The target is a KTSC domain-containing protein from unclassified Candidatus Hydrogenedentes, with this sequence: MKTTAMASLKRITSAQMEAEHQALLRAFVYDAEGNTLTLHIRYPYEVDLDTIQTPSDLLGQVHHLSMKAWMTNVHLHFFIQRVCEIKEWNIYR

Our starting point is a minibinder of 93 residues: HIEVEALALDPEPDGSLKLLIPKEVASLSEEDQKEIAEQIVAEVRKEFPDVTFDFSAGELFAIFKAAGAGKPVPERIYSGEPYLEITFKAKNQ

Modelled complex:
């Protein structure tokens, strides 16, 4: 049985893309005093960045977060980016 | 049933159009890649009827095939998902 392949086209503006990025930034709140990153996806979920000392620790956190029912691909990707940015690690994208 | 939604950004000042096409297209069979490429070009012409683009379905199919073979093609992450970033050049008139 052959699969029917279908394509569609949707217009999107740079402003819409930027608005989505800003909404993601607002969902991830970094507290430099406590060195915590709080994820406001479904409810405030606090990650203590002091528990992430190596890239291996980050992989463990990513695995743990990926199992949460409320986690999405876009938020998981942004979580990795934010942690690497805060840690000044050049290991992701 | 395979559905691919391409995103069209607003045309550049020079008339060029950037498309974001889900990278998943690179994993499809060549038959499906060709069909998707043809449909995307048709949708672009339908959405921008006053613009003649110097770009063909054959060229788009070649890009999907190259991506599927692991060759480097322009990519962009949007909403946590990878997209192929493809530019349709406008013909100079």
């Amino acid at each position: 049985m052959k699969t029917t392949a279908m394509a569609s086209l949707k217009r999107i503006t740079s402003a819409q893309m930027e608005a989505e990025h800003q909404a993601l930034l607002r969902a991830f709140v970094y507290d430099a005093e406590g060195n915590t990153l709080t994820l406001h996806i479904r409810y405030p979920y606090e990650v203590d960045l002091d528990t992430i000392q190596t890239p291996s620790d980050l992989l463990g956190q990513v695995h743990h977060l990926s199992m949460k029912a409320w986690m999405t691909n876009v938020h998981l990707h942004f979580f990795i980016q934010r942690v690497c940015e805060i840690k000044e690690w050049n290991i992701y994208r | 049933h395979i559905e691919v939604e391409a995103l069209a950004l607003d045309p550049e000042p020079d008339g060029s159009l950037k498309l974001l096409i889900p990278k998943e297209v690179a994993s499809l069979s060549e038959e499906d890649q060709k069909e998707i490429a043809e449909q995307i070009v048709a949708e672009v012409r339908k959405e921008f009827p006053d613009v003649t683009f110097d770009f063909s379905a054959g060229e788009l199919f070649a890009i999907f095939k190259a991506a599927g073979a692991g060759k480097p093609v322009p990519e962009r992450i949007y909403s946590g998902e990878p997209y192929l970033e493809i530019t349709f050049k406008a013909k100079n008139q």

The site centres on an extended stretch of the target, from Thr4 to Ile12, which pairs with the binder's first strand through backbone hydrogen bonds. The binder's second helix lies along the target's Ala5, Ala7, Leu9 and Arg11. Nearby, the binder's third strand meets a target helix carrying Met17 and Glu20. Every structure and binding outcome here is computed, and none is measured.

Each design is made from the best one so far, which we call the parent sequence. We begin with leucine 20 to alanine and glutamate 81 to aspartate. Relative to the parent sequence, these mutations make the predicted interaction weaker. Leu20 originally rests against the target's Met17, and Glu81 hydrogen bonds to its Asn73. Shorter side chains may fail to reach those partners, but the variant cannot be placed reliably on the target, so its contacts are unknown.

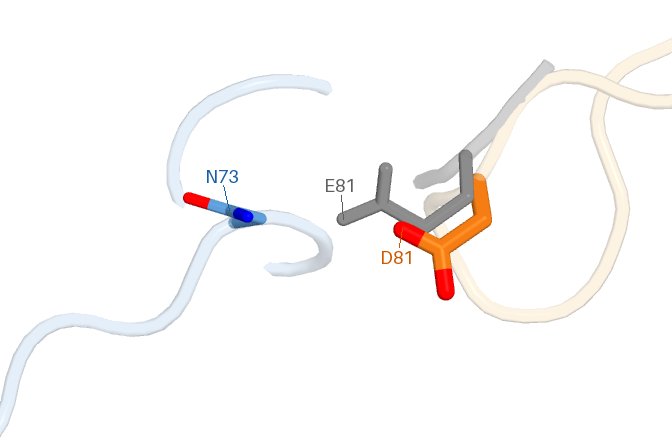
Glutamate 81 to aspartate is shown beside the target's Asn73, with the old side chain gray, the new one orange and the target's residues blue. The close-ups each come from a single predicted structure, whose polar contacts are dashed; only those that persist from model to model count as bonds in the text.

Next come tyrosine 78 to isoleucine and glutamate 81 to lysine. Predicted binding after these mutations is weaker. The Tyr78 ring lies against the target's Ile12, Met17 and Glu20, and the residue also hydrogen bonds to that glutamate. No dependable complex emerges, but isoleucine plausibly covers this patch poorly, while lysine reverses the charge beside the target's Asn73.

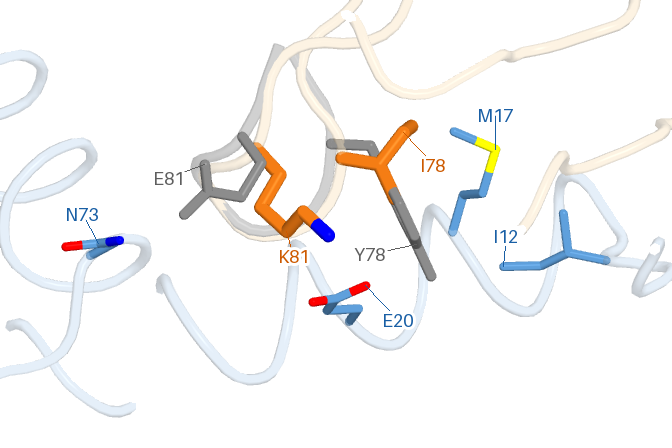
Tyrosine 78 to isoleucine and glutamate 81 to lysine appear with the target's Ile12, Met17, Glu20 and Asn73.

Suppose we change leucine 20 to valine and glutamate 81 to threonine. Binding would probably be compromised, according to the prediction. Both replacements are short and branch near the backbone, so reach toward the target's Met17 and Asn73 may again be the problem. With the binder's placement uncertain, that remains an inference.

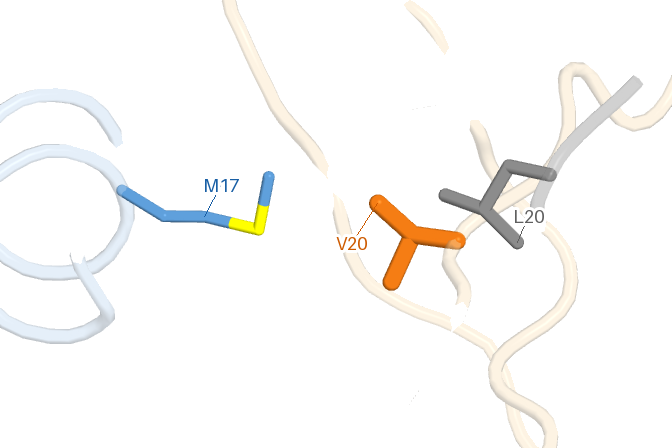
Leucine 20 to valine is drawn next to the target's Met17.

For the design with alanine 6 to methionine and glutamine 39 to histidine, the computed strength of binding shrinks. In the parent sequence, Ala6 pairs its backbone with the target's Ser8 and Lys10, while Gln39, on the second helix, hydrogen bonds to the backbone of the target's Ala5 and Ala7. We have no trustworthy new structure, but methionine may crowd the paired strands, and histidine may not reproduce the bonds of glutamine's flexible amide.

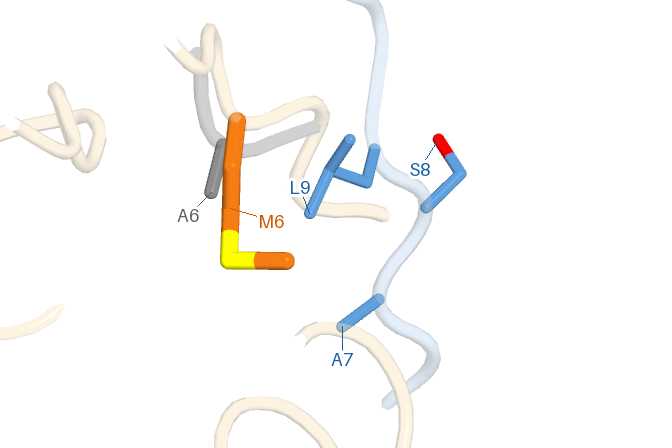
Alanine 6 to methionine is shown with the target's Ala7, Ser8 and Leu9.

With glutamate 31 to arginine and tyrosine 78 to glutamate, the binder is expected to bind the target less readily. Glu31 starts in a salt bridge with the target's Lys2, which arginine would tend to repel. At position 78, a negative charge replaces a ring beside the target's acidic Glu20. Either could explain why the modelled binder finds no clear position.

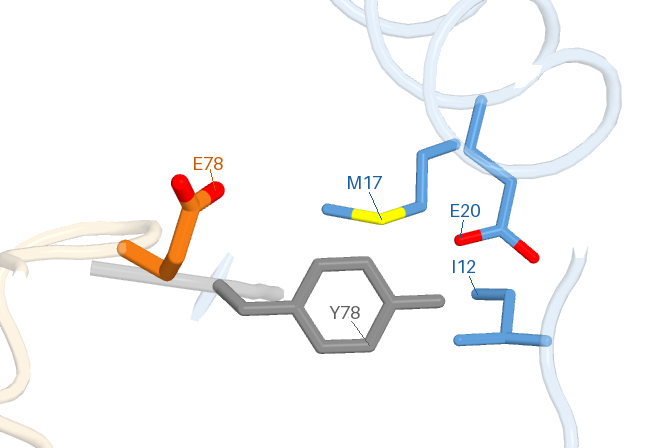
Tyrosine 78 to glutamate appears among the target's Ile12, Met17 and Glu20.

The binder bearing arginine 76 to phenylalanine and tyrosine 78 to phenylalanine is predicted to engage the target far more tightly than the parent sequence does. Where Arg76 touches the target's Met17, Phe76 covers both Met17 and Glu20. Phe78 gives up tyrosine's hydrogen bond and sits against the target's Ile12, Gln16 and Glu20. Elsewhere, the binder's Leu7, Lys18 and Glu75 pick up the target's Ile12, Met17 and Asn73, respectively, while the binder's Ile77 leaves the target's His77. Two nonpolar rings seem to suit this helix face, although we cannot divide the credit. Both mutations go into the new parent sequence.

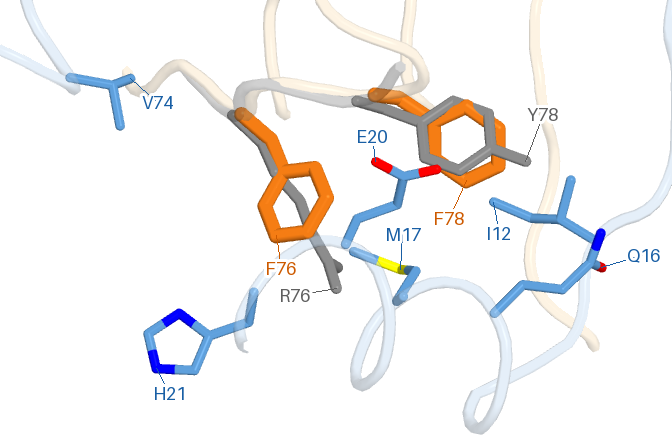
Arginine 76 and tyrosine 78, each changed to phenylalanine, are shown with the target's Ile12, Gln16, Met17, Glu20, His21 and Val74.

Now take leucine 7 to phenylalanine and valine 73 to serine. Relative to the parent sequence, they make the modelled interaction much weaker. Leu7 nestles against the target's Lys10 and Ile12, where a rigid ring may not fit. The binder's Val73 lies in a loop without lasting target contact, so any effect there may be indirect. The resulting complex is too uncertain to tell us.

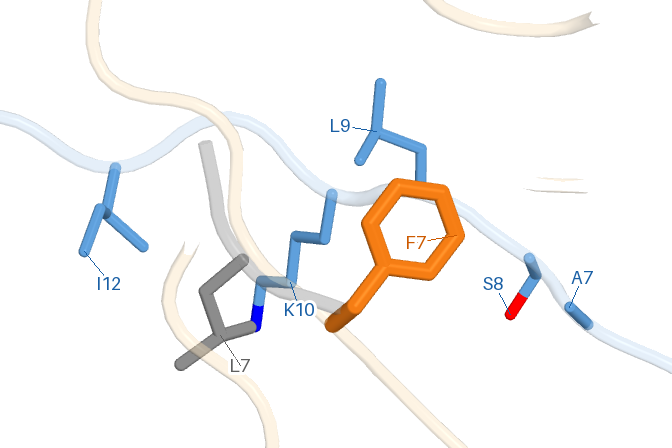
Leucine 7 to phenylalanine is drawn beside the target's Ala7 through Lys10 and Ile12.

After leucine 7 to serine and aspartate 32 to glutamate, predicted binding is much weaker. Serine offers little nonpolar surface to the target's Lys10 and Ile12, and glutamate lengthens a helix residue that touches the target's Ala5. No reliable new contacts are available. The two designs together suggest that position 7 suits a medium aliphatic side chain, though neither changes it alone.

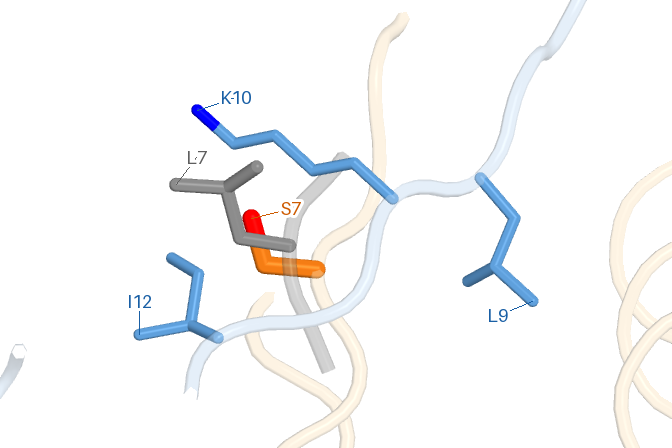
Leucine 7 to serine is shown near the target's Leu9, Lys10 and Ile12.

If we change glutamate 3 to alanine and aspartate 10 to glutamate, we expect binding to be severely compromised. Position 3 only grazes the target's Met6, before and after. Glu10 keeps the salt bridge to the target's Arg11 and adds a backbone hydrogen bond with its Ile12, while the binder's Glu75 gains contact with the target's Val74. These contacts do not explain the loss.

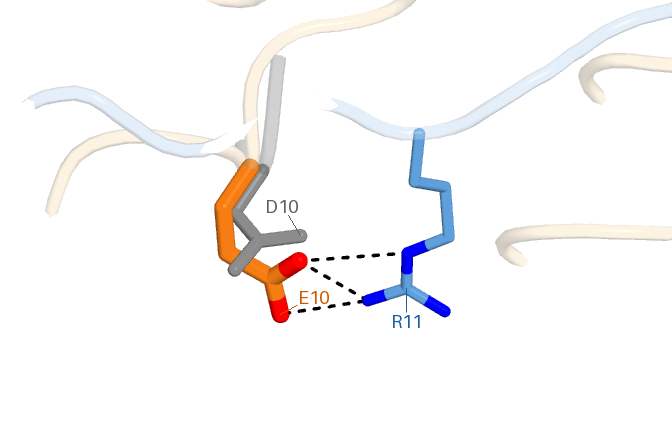
Aspartate 10 to glutamate appears beside the target's Arg11.

For the design with isoleucine 2 to leucine and leucine 9 to phenylalanine, computed binding strength shrinks sharply. These positions flank the paired strand. Ile2 touches the target's Ala5 and shares a backbone bond with its Met6, while the binder's Leu9 tucks among the target's Ile12, Thr13, Ser14 and Met17. Phenylalanine may be too bulky for that niche, but we lack a credible complex to check.

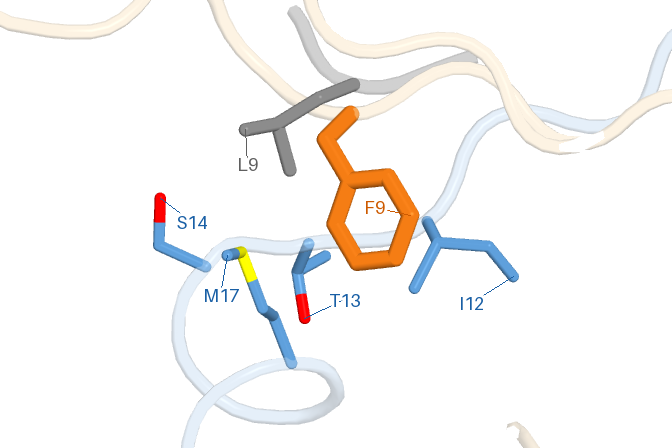
Leucine 9 to phenylalanine is drawn among the target's Ile12, Thr13, Ser14 and Met17.

Given glutamate 5 to valine and phenylalanine 76 to proline, the binder is predicted to bind much less readily. Glu5 lies along the target's Lys10 in the parent sequence. Proline removes the ring covering the target's Met17 and Glu20 and, lacking a backbone amide hydrogen, may also distort the third strand. That makes it the likelier cause, though the new arrangement is unresolved.

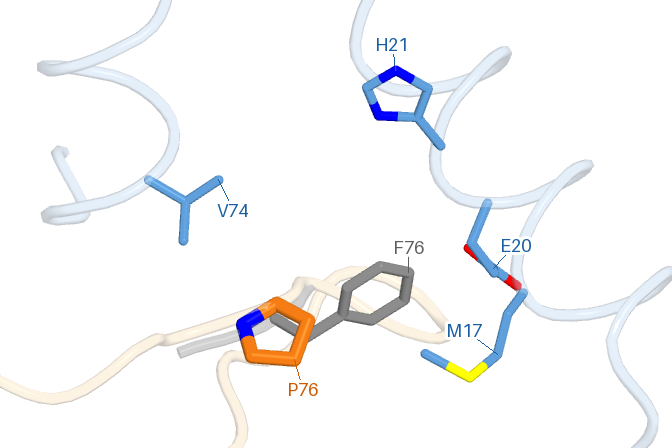
Phenylalanine 76 to proline is shown with the target's Met17, Glu20, His21 and Val74.

The binder bearing glutamate 3 to asparagine and glutamate 5 to threonine is expected to engage the target about as tightly as the parent sequence does. Asn3 still just brushes the target's Met6, and Thr5 trades contact with the target's Lys10 for a hydrogen bond to its Ser8. Neither glutamate appears essential, which hints that positions 10 and 76 matter more in the earlier pairs. We keep the parent sequence.

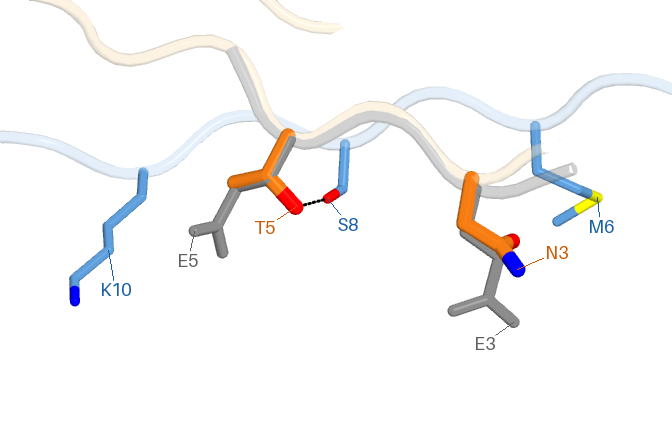
Glutamate 3 to asparagine and glutamate 5 to threonine appear with the target's Met6, Ser8 and Lys10.

Consider alanine 8 to glycine with glutamate 31 to asparagine. Relative to the parent sequence, they make the predicted interaction far weaker. Ala8 touches the target's Leu9 and pairs its backbone with the target's Lys10 and Ile12, whereas Glu31 no longer has a consistent partner. Glycine removes a methyl group and may loosen the strand, a possible reason why no convincing complex forms in the prediction.

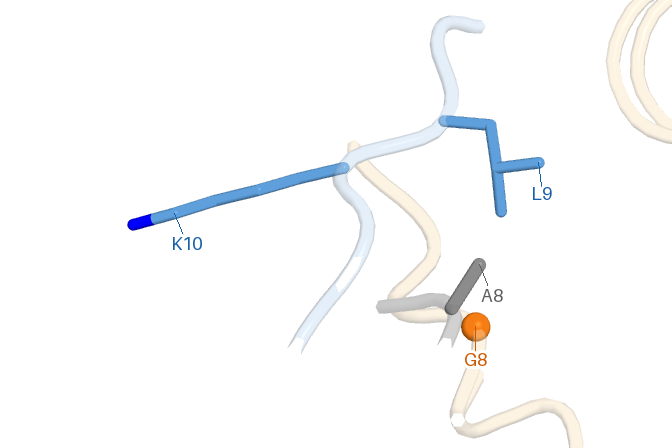
Alanine 8 to glycine is drawn beside the target's Leu9 and Lys10.

After glutamate 75 to arginine and isoleucine 77 to leucine, modelled binding is far weaker. On the third strand, Glu75 hydrogen bonds to the target's Asn73, and Ile77 leans on the target's Thr72, Val74 and His75. Arginine replaces a hydrogen bond acceptor with a donor, and leucine favors strands less than isoleucine does. Either might upset this patch, but the variant's contacts cannot be established.

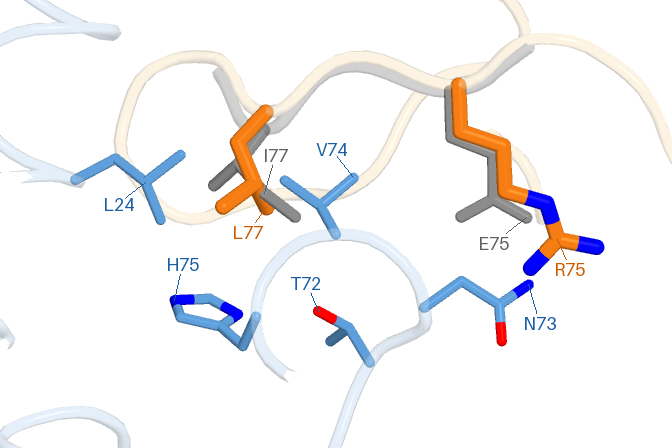
Glutamate 75 to arginine and isoleucine 77 to leucine are shown with the target's Leu24 and Thr72 through His75.

If we change glutamate 47 to methionine and serine 79 to glycine, we expect binding to improve. Met47, on the second helix, loses a salt bridge to the target's Arg11, yet still lies against that residue and the target's Leu9, and now reaches its Lys10 too. Gly79 preserves the loop's backbone hydrogen bond to the target's Glu20. Nonpolar packing may outweigh the lost charge pair, or glycine may ease the loop. Both mutations join the parent sequence.

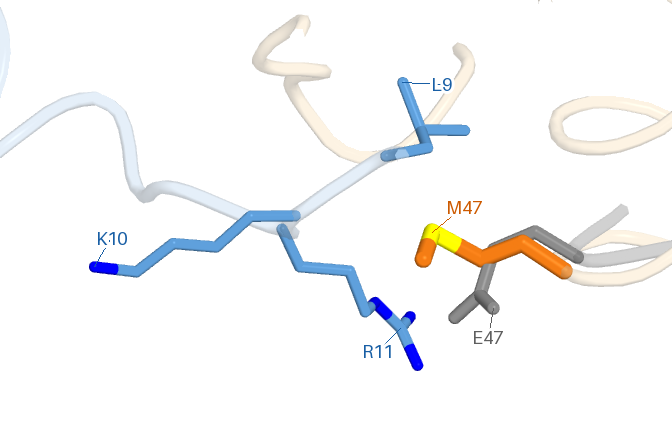
Glutamate 47 to methionine appears alongside the target's Leu9, Lys10 and Arg11.

For the design with aspartate 10 to glutamine and phenylalanine 78 to histidine, predicted binding strength shrinks greatly. Gln10 loses the salt bridge to the target's Arg11, instead touching its Thr13 and forming a backbone bond with its Ile12. His78 only skims the target's Ile12, Met17 and Glu20. The binder's Lys18 and Leu20 leave the target's Met17, and its Glu81 replaces Glu75 in bonding to the target's Asn73. New contacts from the binder's Met47 and Ile77 apparently cannot offset the lost charge pair and looser packing, so the parent sequence stays.

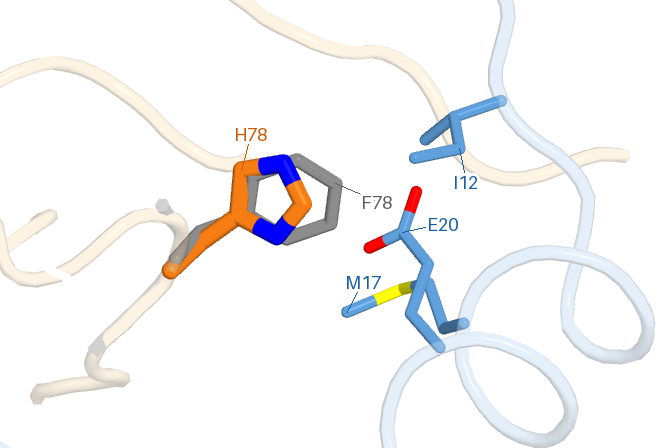
Phenylalanine 78 to histidine is drawn with the target's Ile12, Met17 and Glu20.

The best design overall carries Met47, Phe76, Phe78 and Gly79. Its interface is confidently modelled, and it is predicted to bind far better than the start.

Here is its sequence: HIEVEALALDPEPDGSLKLLIPKEVASLSEEDQKEIAEQIVAEVRKMFPDVTFDFSAGELFAIFKAAGAGKPVPEFIFGGEPYLEITFKAKNQ

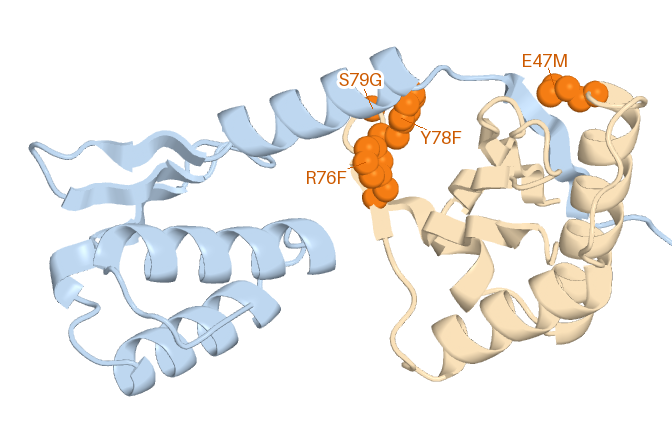
The whole final complex shows the target in pale blue and the binder in pale orange, with side chains that differ from the start as orange spheres.

So what does this target want? Mutations come in pairs here, so lessons about single positions are inferences. The predictions favor a binder strand paired through the backbones of Ile2, Val4, Ala6 and Ala8, with leucines at 7 and 9 and a short acidic Asp10 facing the target's Arg11. On the binder's helix, they favor keeping Gln39 for the target's backbone and placing a flexible, nonpolar methionine at 47, accompanied by glycine at loop position 79. Above all, they favor phenylalanines at 76 and 78 against the target's helix around Met17 and Glu20, supported by the binder's Leu20, Glu75 and Ile77.

Binder positions 3 and 5 tolerate small polar replacements. The predictions argue against glycine or proline within the contacting strands, extra bulk at 6, 7 or 9, smaller side chains at 7 or 20, longer ones at 10, and isoleucine, glutamate or histidine at 78.